# Substitutions in a minibinder against an ArsR family regulator

The target was an ArsR family transcriptional regulator from a Nitrososphaeria archaeon.

Target sequence: MLENELIDRVADVLGALGNRTRLRIIKLIAETDRPLHIKALSRALKVRYSAIYRHVATLRKAGIVTVHEVGRSRVVALRHQKELDDLLKIATQFTK

Starting binder sequence: GYSLKSWEEMGRIWMRHMNGKISDDEFQEQMTAIIRKNKPEITEPEAMQEEINELADVLYDMQQAGLLPQ

Folding the sequences together gives this model.
């Protein structure tokens, strides 16, 4: 069972995942199996560039993604992809 | 260009946006107001959006360098 000292941190992780756009960001990166540019996320998801920046910041603060500069490009990568895939797979059981 | 006062204002707007204190619509509106004041020649919506996007990249870099207020 969840320890008391972890409640706030786990709530932050789950809160970061509790958004349709942020889940679509995660899904797209996972399906592409490589880090993606902020611009690529904006184009693929048809979400404003500034909104992608804020969503990525929320995911980064929760420890779900990292942001790297590769050349002049800013790319987003999943930090714990296997664990995240497992968590989201389990979450789909609640939709049945 | 943008004056120092405008950069400071955009920095505050950026940080409020990144911390979730204003909506993306509010961010777009507030940035548009500053851009129109400083660059009145930008009248087309697509050009305005591109300017906002370019400023967002710069503001992100300033944030990462510790140059924006909390």

All structures and effects on binding described here were computed rather than measured.

## Step 1: His17Phe, Asp24Val and Gln28Glu

In a word, predicted binding with His17Phe, Asp24Val and Gln28Glu was better. In the binder's first helix, Phe17 gave up histidine's hydrogen bond to the backbone of target Ser50, still packed against Ser50 and Arg54, and made a backbone hydrogen bond to Arg54, as did binder Ile22. In the second helix, Val24 replaced aspartate's polar contacts with packing against target Arg48 and Ala51, while Glu28 formed a salt bridge with Arg48. No substitution could be credited alone, but together they replaced the starting design as the reference, the best design so far.

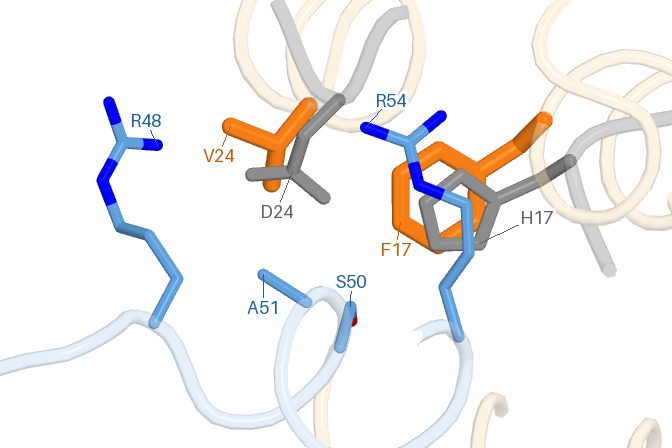
Asp24Val and His17Phe beside target Arg48, Ser50, Ala51 and Arg54, with old side chains in gray, new ones in orange and target residues in blue. These views use one predicted model apiece and draw its polar contacts as dashes; the text follows the consensus of the predictions, so the two can differ.

## Step 2: Ile22Thr, Glu28Ser and Gln64Ile

Binding after Ile22Thr, Glu28Ser and Gln64Ile was predicted to be much weaker. Loop residue 22 kept its backbone hydrogen bond to target Arg54, but Ser28 offered target Arg48 a hydrogen bond instead of a salt bridge. In the third helix, Ile64 could not reproduce glutamine's hydrogen bond to target Arg60. Poorer pairing with these arginines may have contributed, and the reference stood.

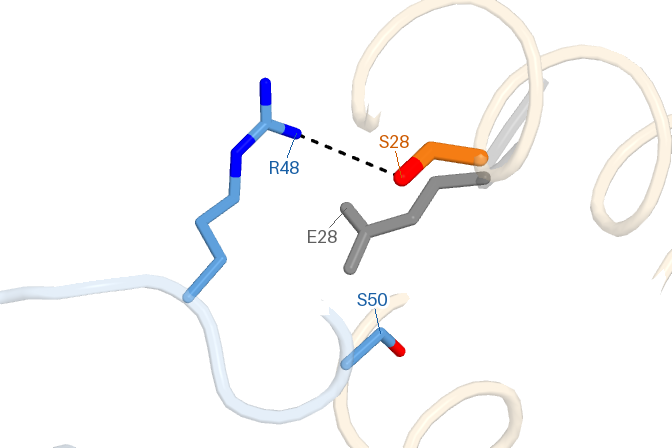
Glu28Ser near target Arg48 and Ser50.

## Step 3: Phe27Asn, Asn53Phe and Asp61Gln

With Phe27Asn, Asn53Phe and Asp61Gln, the target was expected to be held far more weakly. In the reference, binder Phe27 lay against target Ser50, binder Asn53 against target Tyr49, and binder Asp61 formed a salt bridge with target Arg74. The variant could not be placed reliably, so the loss could not be traced to particular contacts. It was discarded.

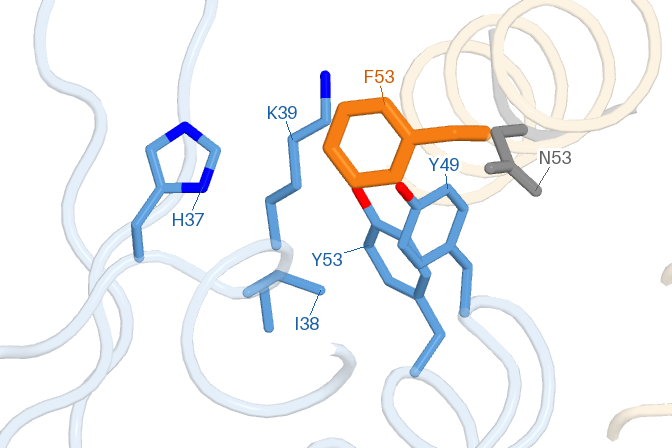
Asn53Phe with target His37, Ile38, Lys39, Tyr49 and Tyr53.

## Step 4: Glu8Lys, Arg12Lys and Val24Asp

The Glu8Lys, Arg12Lys and Val24Asp variant brought no clear gain or loss in predicted binding. Binder positions 8 and 12 had no lasting target contact before or after. The restored Asp24 packed against target Arg48, made a backbone hydrogen bond to it and formed a salt bridge with target Arg54. Meanwhile, binder Glu28 lost its salt bridge, and binder Phe17 and Ile22 lost their backbone hydrogen bonds. These changes apparently balanced, and the reference kept Val24.

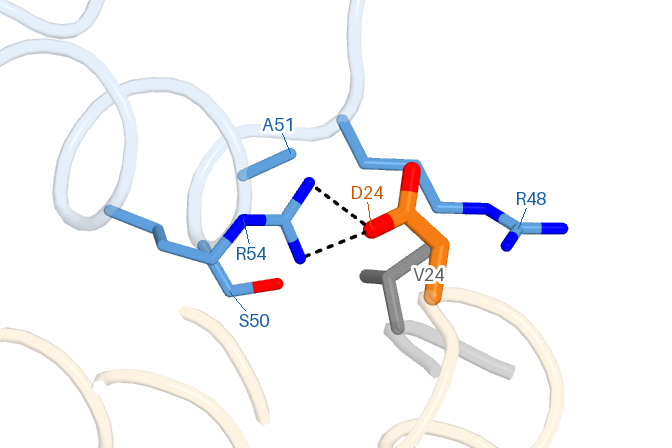
Val24Asp among target Arg48, Ser50, Ala51 and Arg54.

## Step 5: Phe17Leu

The computed verdict on Phe17Leu was greatly reduced binding. Leucine still packed against target Arg54 but lost the backbone hydrogen bond to it and the contact with target Ser50. New contacts from binder Glu28 did not compensate. Hydrophobicity alone seemed insufficient here, perhaps because a flat ring was needed to span both residues. Phe17 stayed.

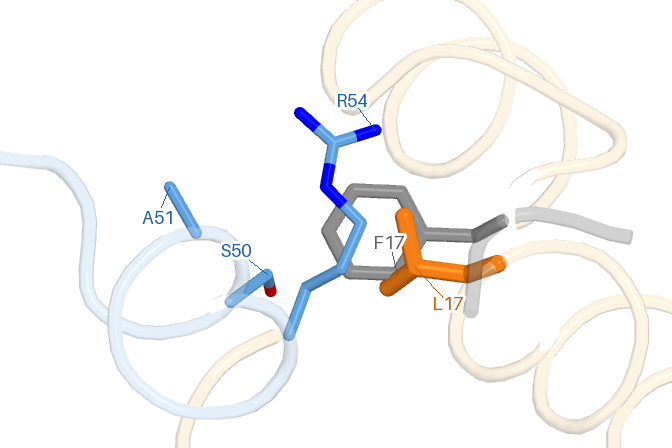
Phe17Leu beside target Ser50, Ala51 and Arg54.

## Step 6: Ala56Gly

Carrying Ala56Gly, the binder was predicted to bind less readily. The alanine methyl group in the third helix had rested on target Tyr53, which glycine only grazed. Lost packing, possibly together with glycine's low helix propensity, was the likely cause. The reference was unchanged.

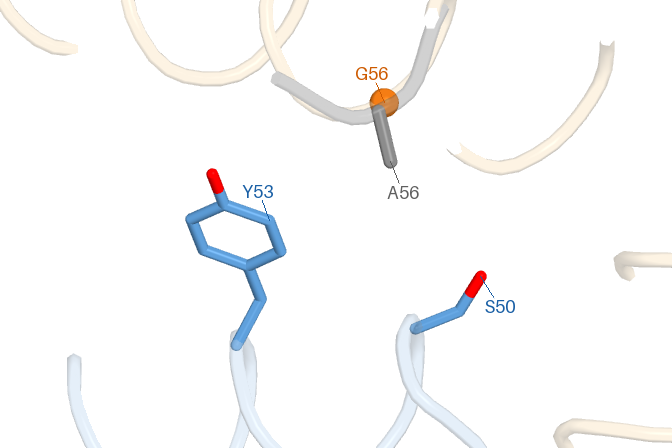
Ala56Gly near target Ser50 and Tyr53.

## Step 7: Tyr60Trp

Summed up in a word, the prediction for Tyr60Trp was better. In the binder's third helix, tyrosine had packed against target Tyr53 and Arg74. Tryptophan kept those contacts and also reached target Ala57, Arg60 and Val67. Its larger ring system probably covered more of this surface, where helix meets strand and arginine side chains supply additional area for packing. This variant became the reference.

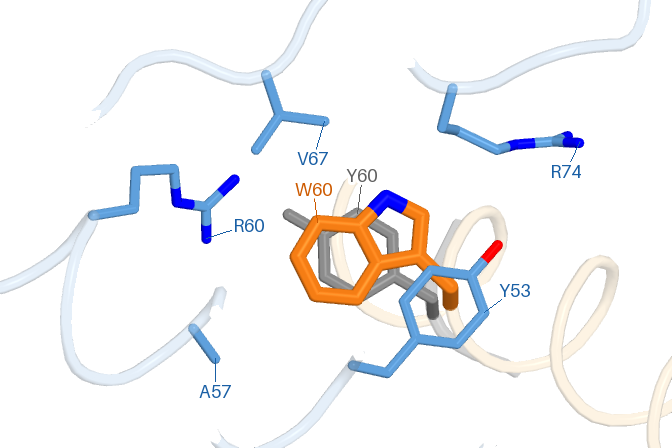
Tyr60Trp among target Tyr53, Ala57, Arg60, Val67 and Arg74.

## Step 8: Phe27Leu, Glu28Gln and Asn53Leu

Modelled binding after Phe27Leu, Glu28Gln and Asn53Leu was much weaker. The substitutions removed the ring against target Ser50, the charge paired with target Arg48 and the amide beside target Tyr49. No trustworthy arrangement of the complex emerged, leaving their separate effects unknown. None was kept.

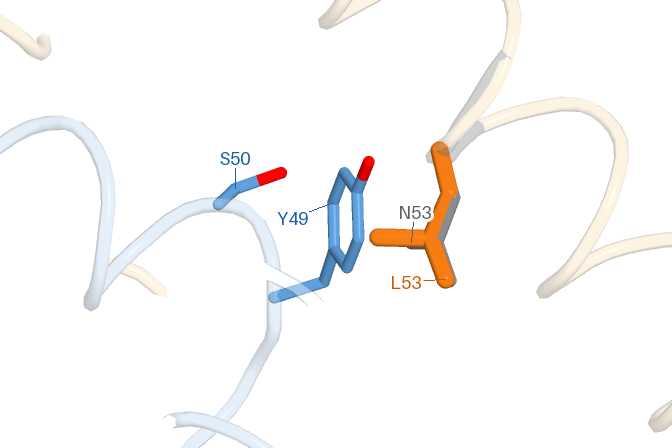
Asn53Leu near target Tyr49 and Ser50, with the variant superimposed on the earlier design's pose.

## Step 9: Glu44Ser, Ala56Val and Asp61Ser

With Glu44Ser, Ala56Val and Asp61Ser, the target was expected to be held more tightly. Binder loop position 44 made no persistent target contact in either form. Val56 extended alanine's packing on target Tyr53 to Tyr49 and Ser50. Ser61 exchanged a salt bridge with target Arg74 for a hydrogen bond, and removed a negative charge near target Glu69. Binder Glu28 also gained a hydrogen bond to target Ser50, and binder Asp57 a backbone hydrogen bond to Arg74. Fuller packing and less repulsion were both plausible explanations, and all three substitutions entered the reference.

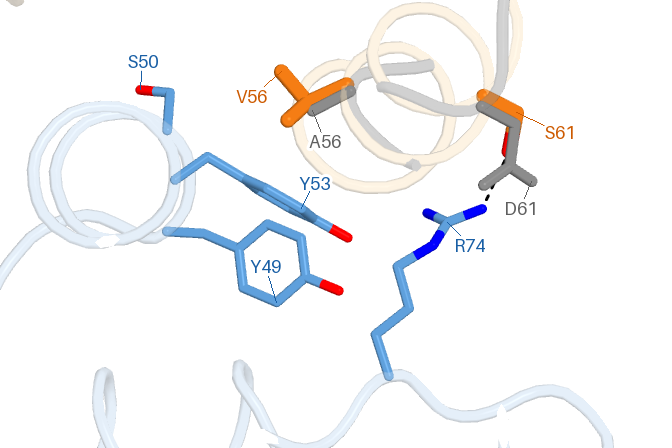
Ala56Val and Asp61Ser beside target Tyr49, Ser50, Tyr53 and Arg74.

## Step 10: Phe17Ser

The Phe17Ser variant was predicted to bind far worse and was dropped. Serine preserved the backbone hydrogen bond to target Arg54 but none of the ring's packing against Ser50 and Arg54. Although binder Val24 now reached Arg54, the result suggested that the ring itself mattered.

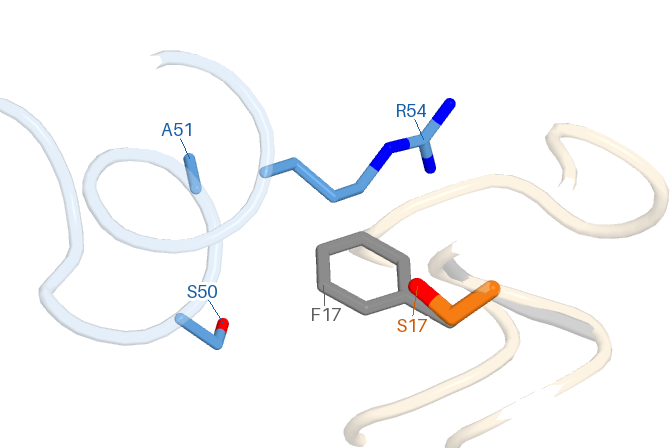
Phe17Ser beside target Ser50, Ala51 and Arg54.

## Step 11: Asp25Leu

The computed verdict on Asp25Leu was essentially unchanged binding. In the second helix, a salt bridge with target Arg48 gave way to packing against the same residue. Arginine has both a charged tip and an aliphatic stem, which may explain why either partner served. The reference retained Asp25.

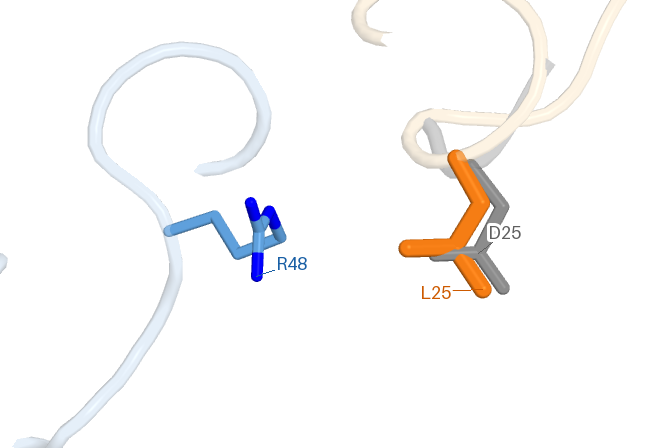
Asp25Leu next to target Arg48.

## Step 12: Phe17Arg

Given Phe17Arg, the binder was predicted to bind much less readily. Arginine kept the backbone hydrogen bond to target Arg54, but lost the ring's packing and brought a positive charge close to that residue. Binder Ile22 and Asp57 also lost backbone hydrogen bonds, and Val24 lost contact with target Ala51. Repulsion probably compounded the missing ring, and Phe17 remained.

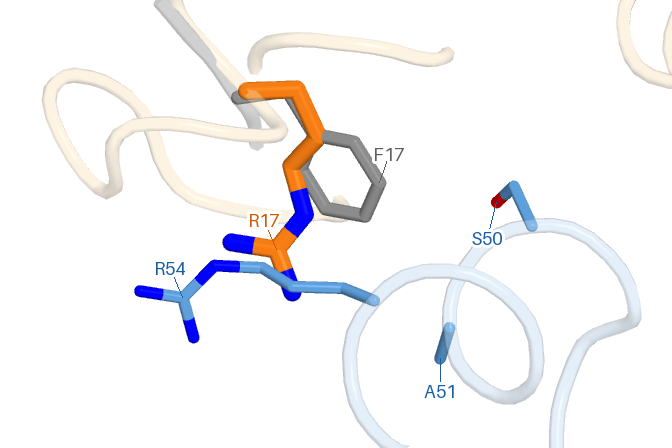
Phe17Arg beside target Ser50, Ala51 and Arg54.

## Step 13: Phe27Val

In a word, predicted binding with Phe27Val was worse. Phenylalanine had extended from the second helix to target Ser50, whereas valine made no consistent contact with the target. The smaller side chain was probably too short to bridge the gap, and it was not adopted.

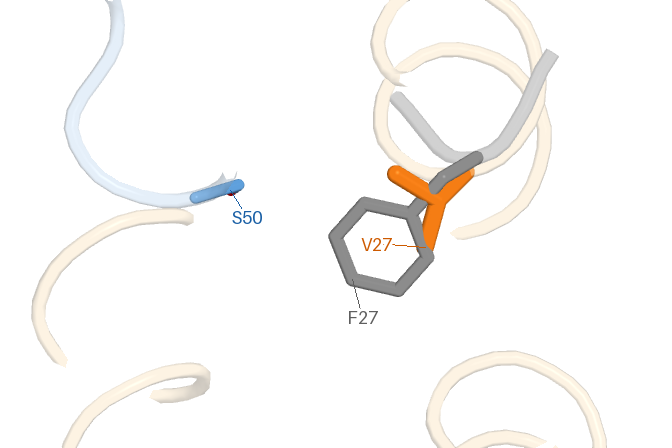
Phe27Val near target Ser50.

## Step 14: Phe27Tyr, Asn53Ser and Gln64Arg

Binding after Phe27Tyr, Asn53Ser and Gln64Arg was computed to be much weaker. Binder Tyr27 and Ser53 maintained packing against target Ser50 and Tyr49, respectively. Binder Arg64, however, replaced a hydrogen bond to target Arg60 with a nearby like charge. Binder Trp60 lost contact with that arginine, as did binder Trp14 with target Tyr53. Repulsion was a reasonable suspect, although it was not tested alone. The reference stood.

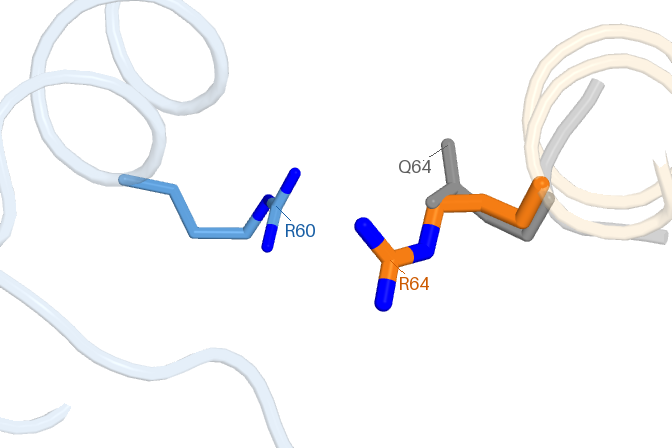
Gln64Arg next to target Arg60.

## Step 15: Phe17Tyr, Glu28Trp and Asp57Val

With Phe17Tyr, Glu28Trp and Asp57Val, the target was expected to be held far more weakly. Besides adding a hydroxyl to the ring at position 17, these substitutions removed carboxylates that had engaged target Arg48 and Ser50 (binder Glu28) and target Tyr49 and Tyr53 (binder Asp57). The variant's position on the target was too uncertain to identify a cause, and it was set aside.

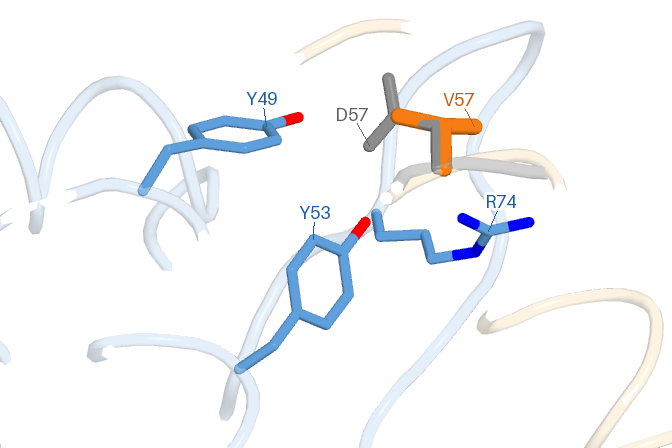
Asp57Val near target Tyr49, Tyr53 and Arg74, with the variant superimposed on the earlier design's pose.

## Step 16: Met18Leu, Glu28Ile and Trp60Tyr

The Met18Leu, Glu28Ile and Trp60Tyr variant was predicted to bind far worse and was rejected. Binder Met18 had packed against target Arg54, and Glu28 had paired with target Arg48. Step 7 suggested that returning to Tyr60 accounted for part of the loss, but there was no dependable complex in which to examine the new contacts.

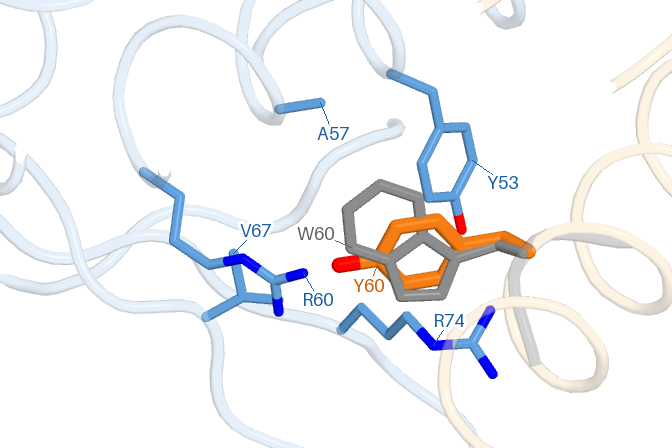
Trp60Tyr among target Tyr53, Ala57, Arg60, Val67 and Arg74, with the variant superimposed on the earlier design's pose.

## Step 17: Ser23Leu, Glu28Asp and Asp57Ser

The computed verdict on Ser23Leu, Glu28Asp and Asp57Ser was greatly reduced binding. Binder loop position 23 lost a marginal contact with target Arg54. The shorter Asp28 kept the salt bridge with target Arg48 but not the hydrogen bond to Ser50. Binder Ser57 hydrogen-bonded to target Arg74 but no longer engaged Tyr49 or Tyr53. Losing the hydrogen bonds to these tyrosines may have been costly, though that change was not isolated. The reference was retained.

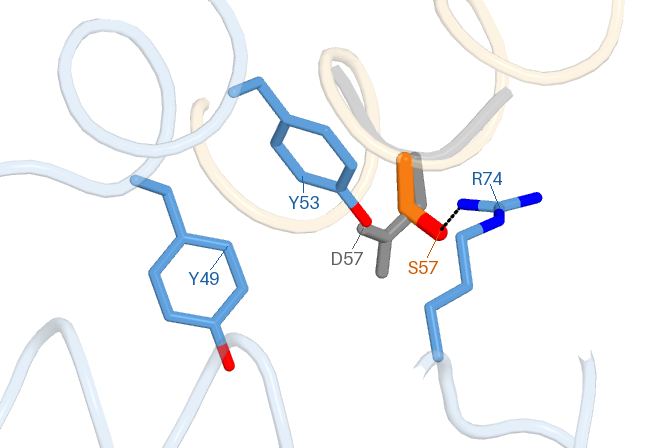
Asp57Ser near target Tyr49, Tyr53 and Arg74.

## The final design

The best design was the reference from step 9, carrying His17Phe, Asp24Val, Gln28Glu, Glu44Ser, Ala56Val, Tyr60Trp and Asp61Ser. It was predicted to bind far better than the starting design, with a confidently modelled interface.

Final binder sequence: GYSLKSWEEMGRIWMRFMNGKISVDEFEEQMTAIIRKNKPEITSPEAMQEEINELVDVLWSMQQAGLLPQ

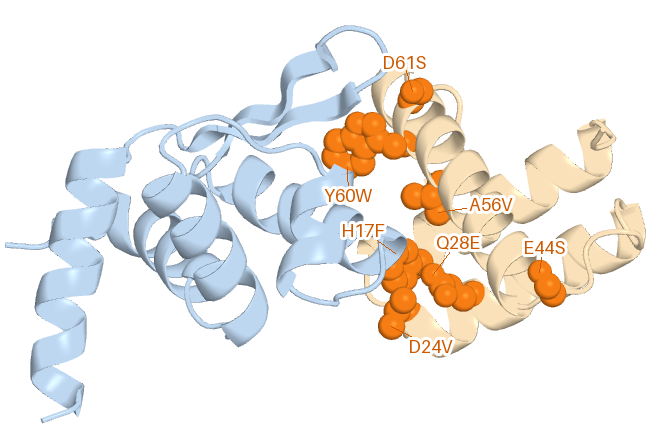
The final complex, with the target in pale blue, the binder in pale orange and side chains that differ from the start as orange spheres.

## What the target wants from a binder

The predictions favored aromatic packing along the target helix running from Tyr49 to Arg60. Single substitutions gave the clearest support to binder Phe17 against target Ser50 and Arg54, binder Phe27 against Ser50, and binder Trp60 across target Tyr53, Ala57, Arg60, Val67 and Arg74. Binder position 56 needed a side chain against target Tyr53: alanine surpassed glycine, and valine belonged to an improved combination.

The favored polar residues rested on weaker evidence, because they changed only in groups. Binder Glu28 engaged target Arg48 and Ser50, binder Asp57 bonded to target Tyr49 and Tyr53, and binder Ser61 and Gln64 bonded to target Arg74 and Arg60, respectively. Binder positions 24 and 25, beside target Arg48, accepted either acidic or aliphatic side chains.

The predictions argued against replacing the rings at binder positions 17, 27 and 60 with smaller side chains, against glycine at 56, and against positive charge facing target Arg54 or, less certainly, Arg60.